Design review of a minibinder against a DUF3227 domain-containing protein

Target, a DUF3227 domain-containing protein from unclassified Candidatus Bathyarchaeota: MLKRDFEKILLEAVDEGLSSLGESSKEAIYFHLDKNFNVKKHEIPDKIETFTGAVENIFGLGANFLEIAIMIQLHAKVSQRAKWHVSRDLTFTEYVTVAKQSLLHENKPKKANGMMAQCGEIMAKT

Starting binder, 72 residues: MNWLLKKNIKSFIKLLEQFPGEEYKKSLKIYKELEENIGTEEGEKIFKKNYPFLKKQKREIFHKFLEKKLKQ

Here is the predicted structure of the unmutated complex.
């Protein structure tokens, strides 16, 4: 898997995680990132540490919820494409690093439990 | 996957504990029940029954953070 493919997957996970807040709030977040942190939407995969800092700056304790919502989306996408082991103690940026490593090494996917995947998507999208 | 869902619920419970309003107490009770029932049919039933209220309140909370930050 190419680096650009991972960046697309990560950006999709970010977008889906933030969509749980509603489209107007998501767009306001992207606007704020661009104007106050110099991070355009398409740059988020290359500037994931700056993105993370910005979200934490805006939301305080609420940032944890959003970061985990993104991790839920990313976990589903990686698990469809690769086998991986991930520590429960990782920070968001560590989780992104492990996801990138797992996809670039082309591990074969495990069969996911469909019932659990549906529950995760519902929780993350609401 | 259940561990991420449980982690997400726990993070939101901590956030809700910062708010004293009566509607936040209702959400807090519901999320605590969801945490106890993650991955079960009962948990899915609780979530589906309450999700319009939970979704609206979540969006209002994060909107308030944005309003405060973007205006100052």
């Amino acid at each position: 898997m190419l680096k650009r493919d991972f960046e697309k997957i990560l950006l999709e996970a970010v977008d889906e995680g933030l969509s749980s807040l509603g489209e107007s709030s998501k767009e306001a977040i992207y606007f704020h990132l661009d104007k106050n942190f110099n991070v355009k939407k398409h740059e988020i995969p290359d500037k994931i540490e700056t993105f993370t800092g910005a979200v934490e700056n805006i939301f305080g304790l609420g940032a944890n919820f959003l970061e985990i919502a993104i991790m839920i989306q990313l976990h589903a996408k990686v698990s469809q494409r690769a086998k991986w082991h991930v520590s429960r103690d990782l920070t968001f940026t560590e989780y992104v690093t492990v996801a990138k490593q797992s996809l670039l090494h082309e591990n074969k996917p495990k069969k996911a439990n469909g019932m659990m995947a549906q529950c995760g998507e519902i929780m993350a999208k609401t | 996957m259940n561990w991420l869902l449980k982690k997400n619920i726990k993070s939101f419970i901590k956030l809700l504990e910062q708010f004293p309003g009566e509607e936040y107490k209702k959400s807090l009770k519901i999320y605590k029940e969801l945490e106890e029932n993650i991955g079960t049919e009962e948990g899915e039933k609780i979530f589906k029954k309450n999700y319009p209220f939970l979704k609206k309140q979540k969006r209002e909370i994060f909107h308030k953070f944005l309003e405060k930050k973007l205006k100052q």

The site was largely helical. The binder's first helix lay along target residues L61 to H75 and reached the loop at R88, while its third helix covered target S20 to H32 and N57 to L66. All structures and outcomes here were computed, not measured.

The first candidate changed L to V at position 4, E to N at 44 and K to N at 69. Binder L4 had touched target M71, I72 and H75, K69 had hydrogen-bonded to target N57's backbone, and E44 had no steady contact. The mutations sharply lowered predicted affinity, leaving no reliable pose. Shortening both contact residues may have cost reach.

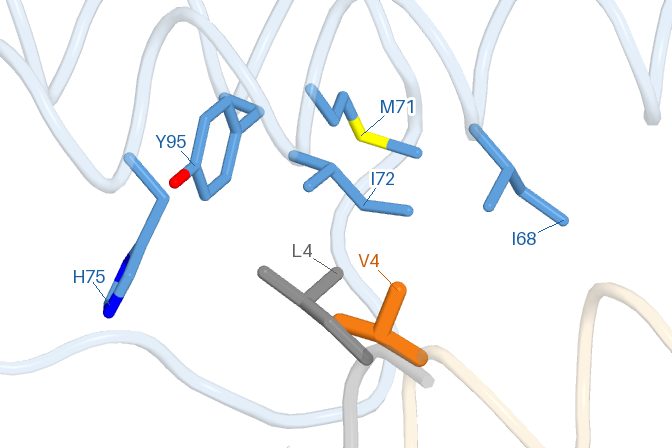
L to V at 4 near target M71, I72 and H75, with old side chains gray, new ones orange and target residues blue. These views use one predicted model apiece and draw its polar contacts as dashes; a bond that most other predictions lack is treated as absent in the text.

The next changed L to F at 5, K to R at 58 and F to Y at 62. Binder L5 had grazed target I72, K58 had met target S20 and F65, and F62 had nestled among target L21, F59, G62, F65 and L66. For predicted binding, this was very harmful. No dependable pose emerged, perhaps because that nonpolar pocket suited a hydroxyl poorly.

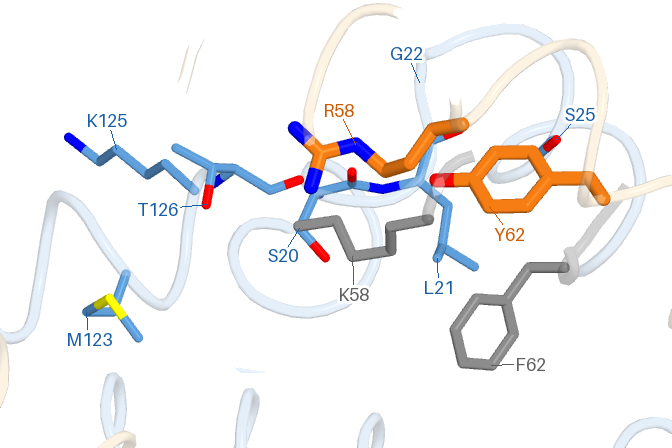
F to Y at 62 and K to R at 58, overlaid near target S20, L21 and G22.

Another changed K to M at 7, F to Y at 47 and K to M at 69. Binder K7 had touched target I68 and bonded to R88's backbone, K69 had met target N57 and I58, and F47 had no steady contact. The set strongly disfavored modelled binding, and placement became uncertain. Methionine could not have replaced either lysine's hydrogen bond.

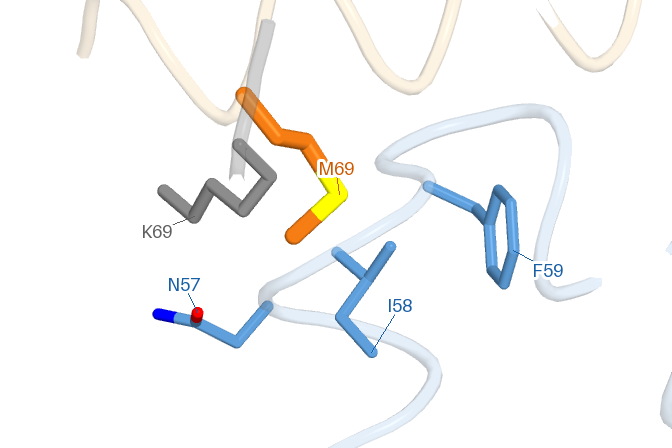
K to M at 69, overlaid near target N57, I58 and F59.

The following candidate changed L to A at 4, K to Y at 7 and K to L at 69, which had faced target I72, R88 and N57 respectively. Against the reference, still the starting design, its predicted hold was far looser, without a credible pose. Lost bulk at 4 and lost amino groups were plausible causes.

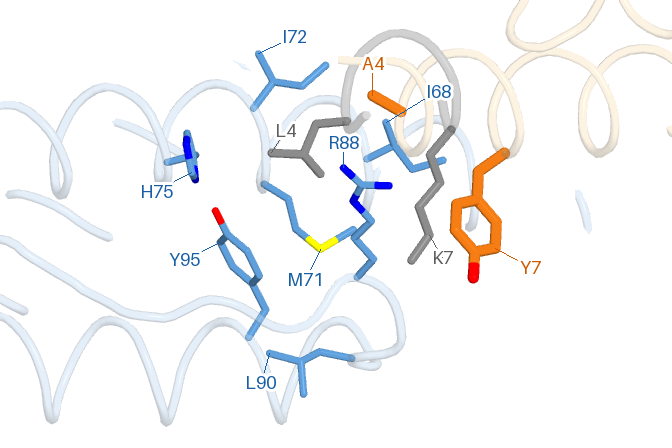
L to A at 4 and K to Y at 7 near target I68, I72 and R88.

Next came W to R at 3, R to Q at 59 and L to F at 70. Binder W3 had rested on target R88 and Y95, R59 on target S20, L21 and G22, and L70 on target H32. This raised predicted affinity, and the candidate became the reference. Binder R3 formed a salt bridge with target D89 and bonded to the V86 and S87 backbones, Q59 kept the backbone bond to target S20, and F70 added target I58. Those gains apparently outweighed the loss of binder K7's hydrogen bond and K69's packing, though no mutation was tested alone.

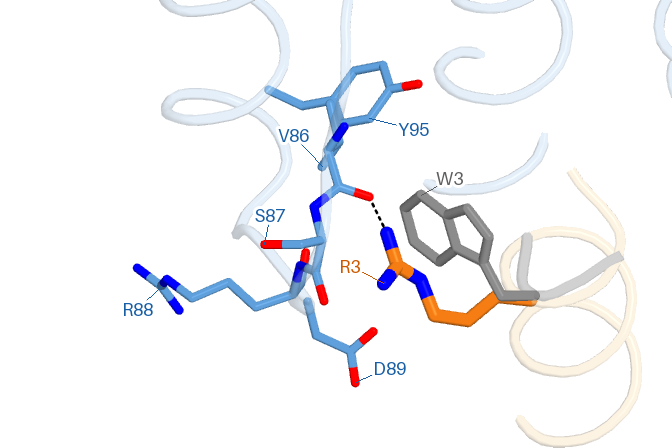
W to R at 3 near target V86, S87, R88 and D89.

The sixth candidate changed M to T at 1, R to E at 3 and L to Y at 15. Binder M1 had touched target I72 and H75, R3 had paired with target D89, and L15 had covered target L61 and G62. The modelled effect was severely harmful, with no trustworthy pose. Glutamate at 3 would probably have repelled target D89.

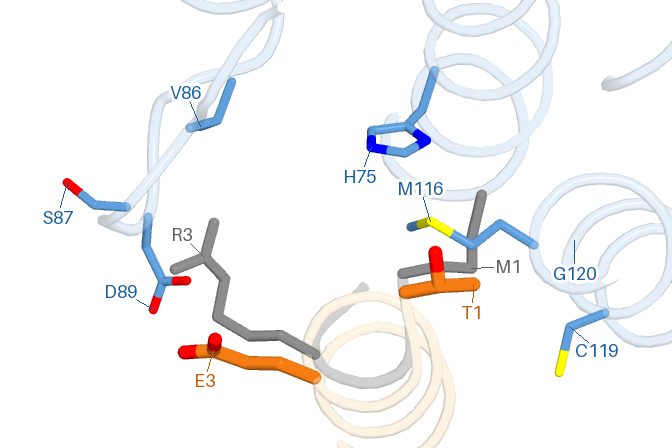
M to T at 1 and R to E at 3, overlaid near target H75, S87 and D89.

Then came F to N at 47 and Y to E at 51, where neither old residue steadily touched the target. Their influence on predicted binding was roughly neutral, and the reference stayed. The replacements also lacked steady contacts, which likely explained the tolerance.

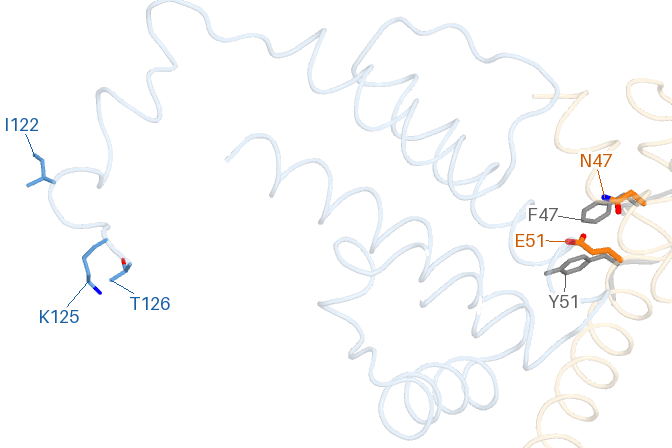
F to N at 47 and Y to E at 51, with target I122, K125 and T126.

Another pair changed R to Y at 3 and L to S at 66. Binder R3 had bridged to target D89, and L66 had lain against target S25, I29 and F59. The computed hold was much looser than the reference's, and no pose was convincing. Removing a charge pair and a nonpolar contact probably weakened both helices' attachment.

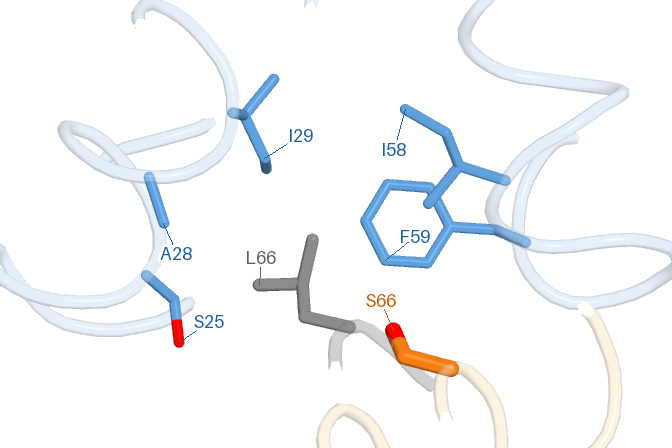
L to S at 66, overlaid near target S25, I29 and F59.

The next changed M to L at 1, L to E at 5 and L to T at 54. Binder M1 had met target I72 and H75, L5 had brushed target I72, and L54 had no steady contact. Predicted affinity fell steeply, with no reliable pose. These peripheral contacts did not explain the drop.

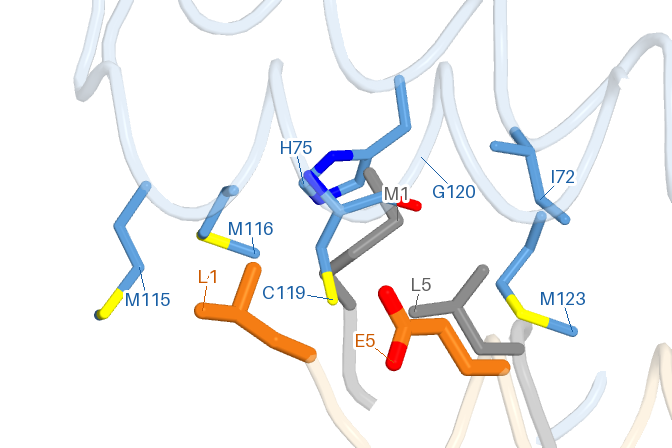
M to L at 1 and L to E at 5, overlaid near target I72 and H75.

The tenth changed F to L at 47, which lacked steady contact, and K to E at 58, which had touched target S20 and F65. For expected binding, the pair was very harmful, leaving placement unresolved. Since position 47 had tolerated asparagine, an acid beside target F65 was the likelier cause.

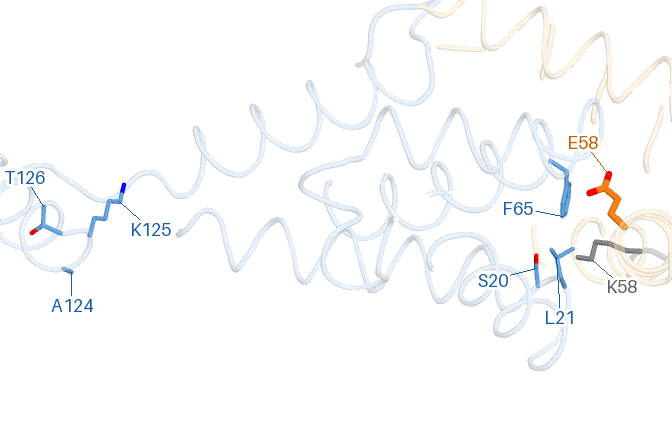
K to E at 58 near target S20, L21 and F65.

Next were L to R at 4, K to M at 14 and Q to R at 18. Binder L4 had sat among target M71, I72, H75 and Y95, while Q18 had touched target L61 and K14 had skimmed it. The set heavily disfavored predicted binding and gave no dependable pose. Like valine and alanine, arginine may have fitted leucine's largely nonpolar niche poorly.

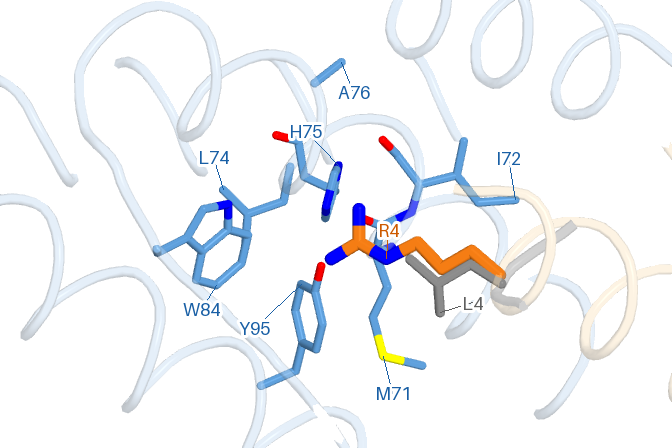
L to R at 4, overlaid near target M71, I72, H75 and Y95.

Another changed K to R at 7 and N to L at 8. Binder K7 had contacted target I68 and D89, and N8 target F65, I68 and I72. Its modelled hold was firmer, making it the reference. Binder R7 added a hydrogen bond to target L90's backbone, and L8 added target A69 and M123. Arginine's extra donors and leucine's better match to nonpolar neighbors could each have helped.

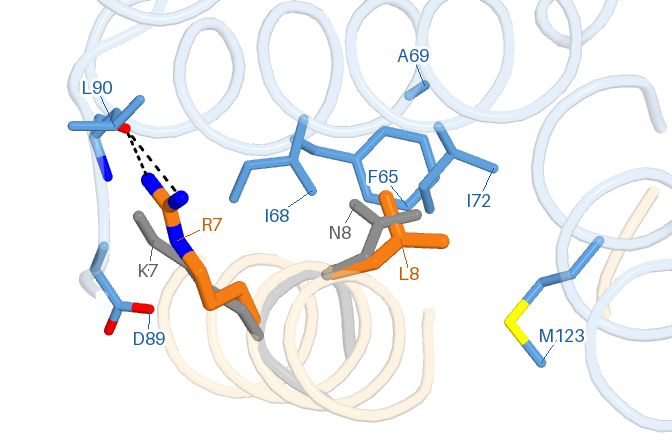
K to R at 7 and N to L at 8 near target F65, I68, I72 and L90.

Then came M to S at 1, K to L at 58 and F to M at 65. Binder M1 had touched target I72, H75 and A117, K58 had met target S20 and F65 and bonded to T126's backbone, and binder F65 had rested on target F59. Predicted affinity rose, and all three mutations were carried forward. Binder S1 made no steady contact, L58 kept only target F65, and M65 kept target F59. Contacts alone did not explain the gain, though uncharged leucine may have suited target F65 better than lysine, arginine or glutamate.

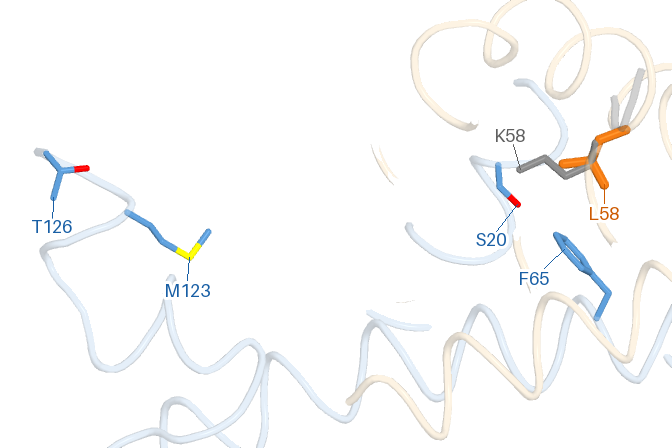
K to L at 58 near target S20, F65 and T126.

The next changed L to I at 5, which had grazed target I72, and S to A at 11, which had touched target N64 and F65. For computed binding, this was essentially inconsequential, so the reference remained. Both replacements kept those contacts, suggesting the serine hydroxyl was dispensable.

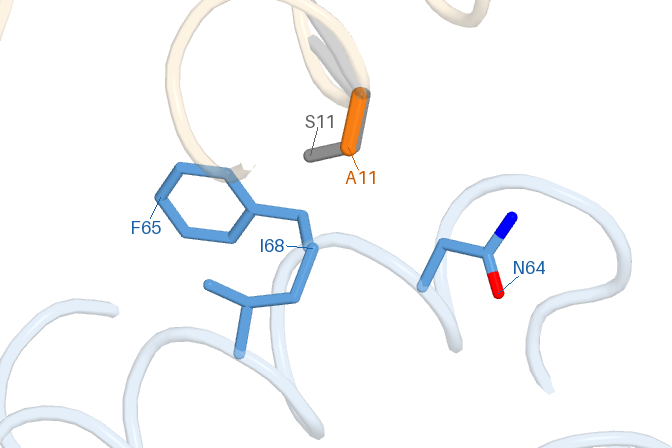
S to A at 11 near target N64, F65 and I68.

Another changed L to T at 5, L to E at 8 and S to A at 11. Binder L5 had brushed target I72, L8 had covered target F65, I68, A69 and I72, and S11 had met target N64 and F65. This strongly disfavored predicted binding. Binder E8 retained only target I68, T5 lost contact, A11 merely grazed target N64, and R3 lost its hold on the target loop. With alanine already tolerated at 11, a charge in the nonpolar patch at 8 was the likeliest cause.

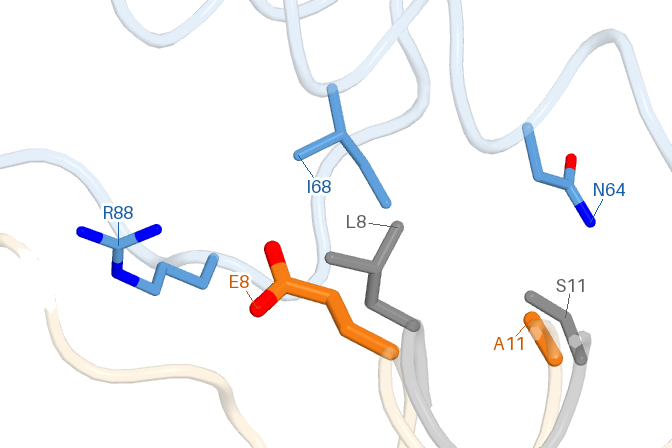
L to E at 8 and S to A at 11, overlaid near target N64, I68 and R88.

A further candidate changed F to W at 12, which had touched target F65, and K to Q at 69, which had bonded to target N57 and touched I58. Its expected hold was about level with the reference, which stayed. Binder W12 still met target F65, and Q69 kept the hydrogen bond and the I58 contact. Position 69 seemed to need a long donor, which asparagine, methionine and leucine were not.

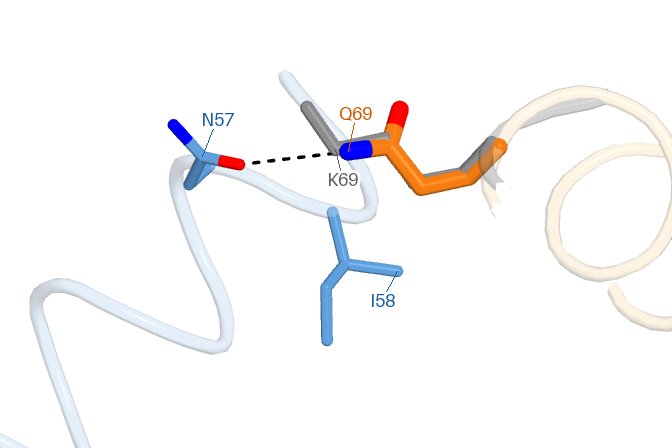
K to Q at 69 near target N57 and I58.

The best design was the thirteenth candidate, carrying S1, R3, R7, L8, L58, Q59, M65 and F70. It was predicted to bind far better than the start, with a confidently modelled interface.

Final binder: SNRLLKRLIKSFIKLLEQFPGEEYKKSLKIYKELEENIGTEEGEKIFKKNYPFLKKQLQEIFHKMLEKKFKQ

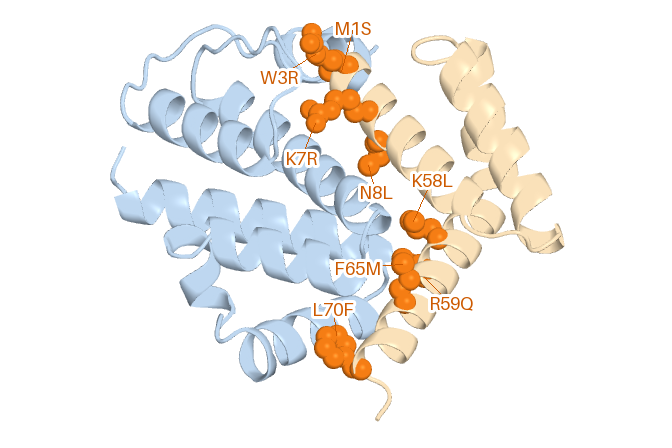
The final complex, target pale blue and binder pale orange, with side chains changed from the start as orange spheres.

The predictions favored nonpolar packing edged by hydrogen-bond donors, although grouped mutations left individual credit uncertain. On the binder's first helix, they favored arginines at 3 and 7 for the target's S87 to L90 loop, leucines at 4 and 8 against the face around target I72, a small residue at 11 and an aromatic at 12. On the third helix, they favored leucine at 58, phenylalanine at 62 and leucine at 66 over the patch around target F59 and F65, phenylalanine at 70 by target H32, and long donors at 59 and 69 for target S20 and N57. The changes to avoid, by these predictions, were acids at binder positions 3, 8 and 58, smaller or charged residues at 4, added polarity at 62 or 66, and loss of the donor at 7 or 69.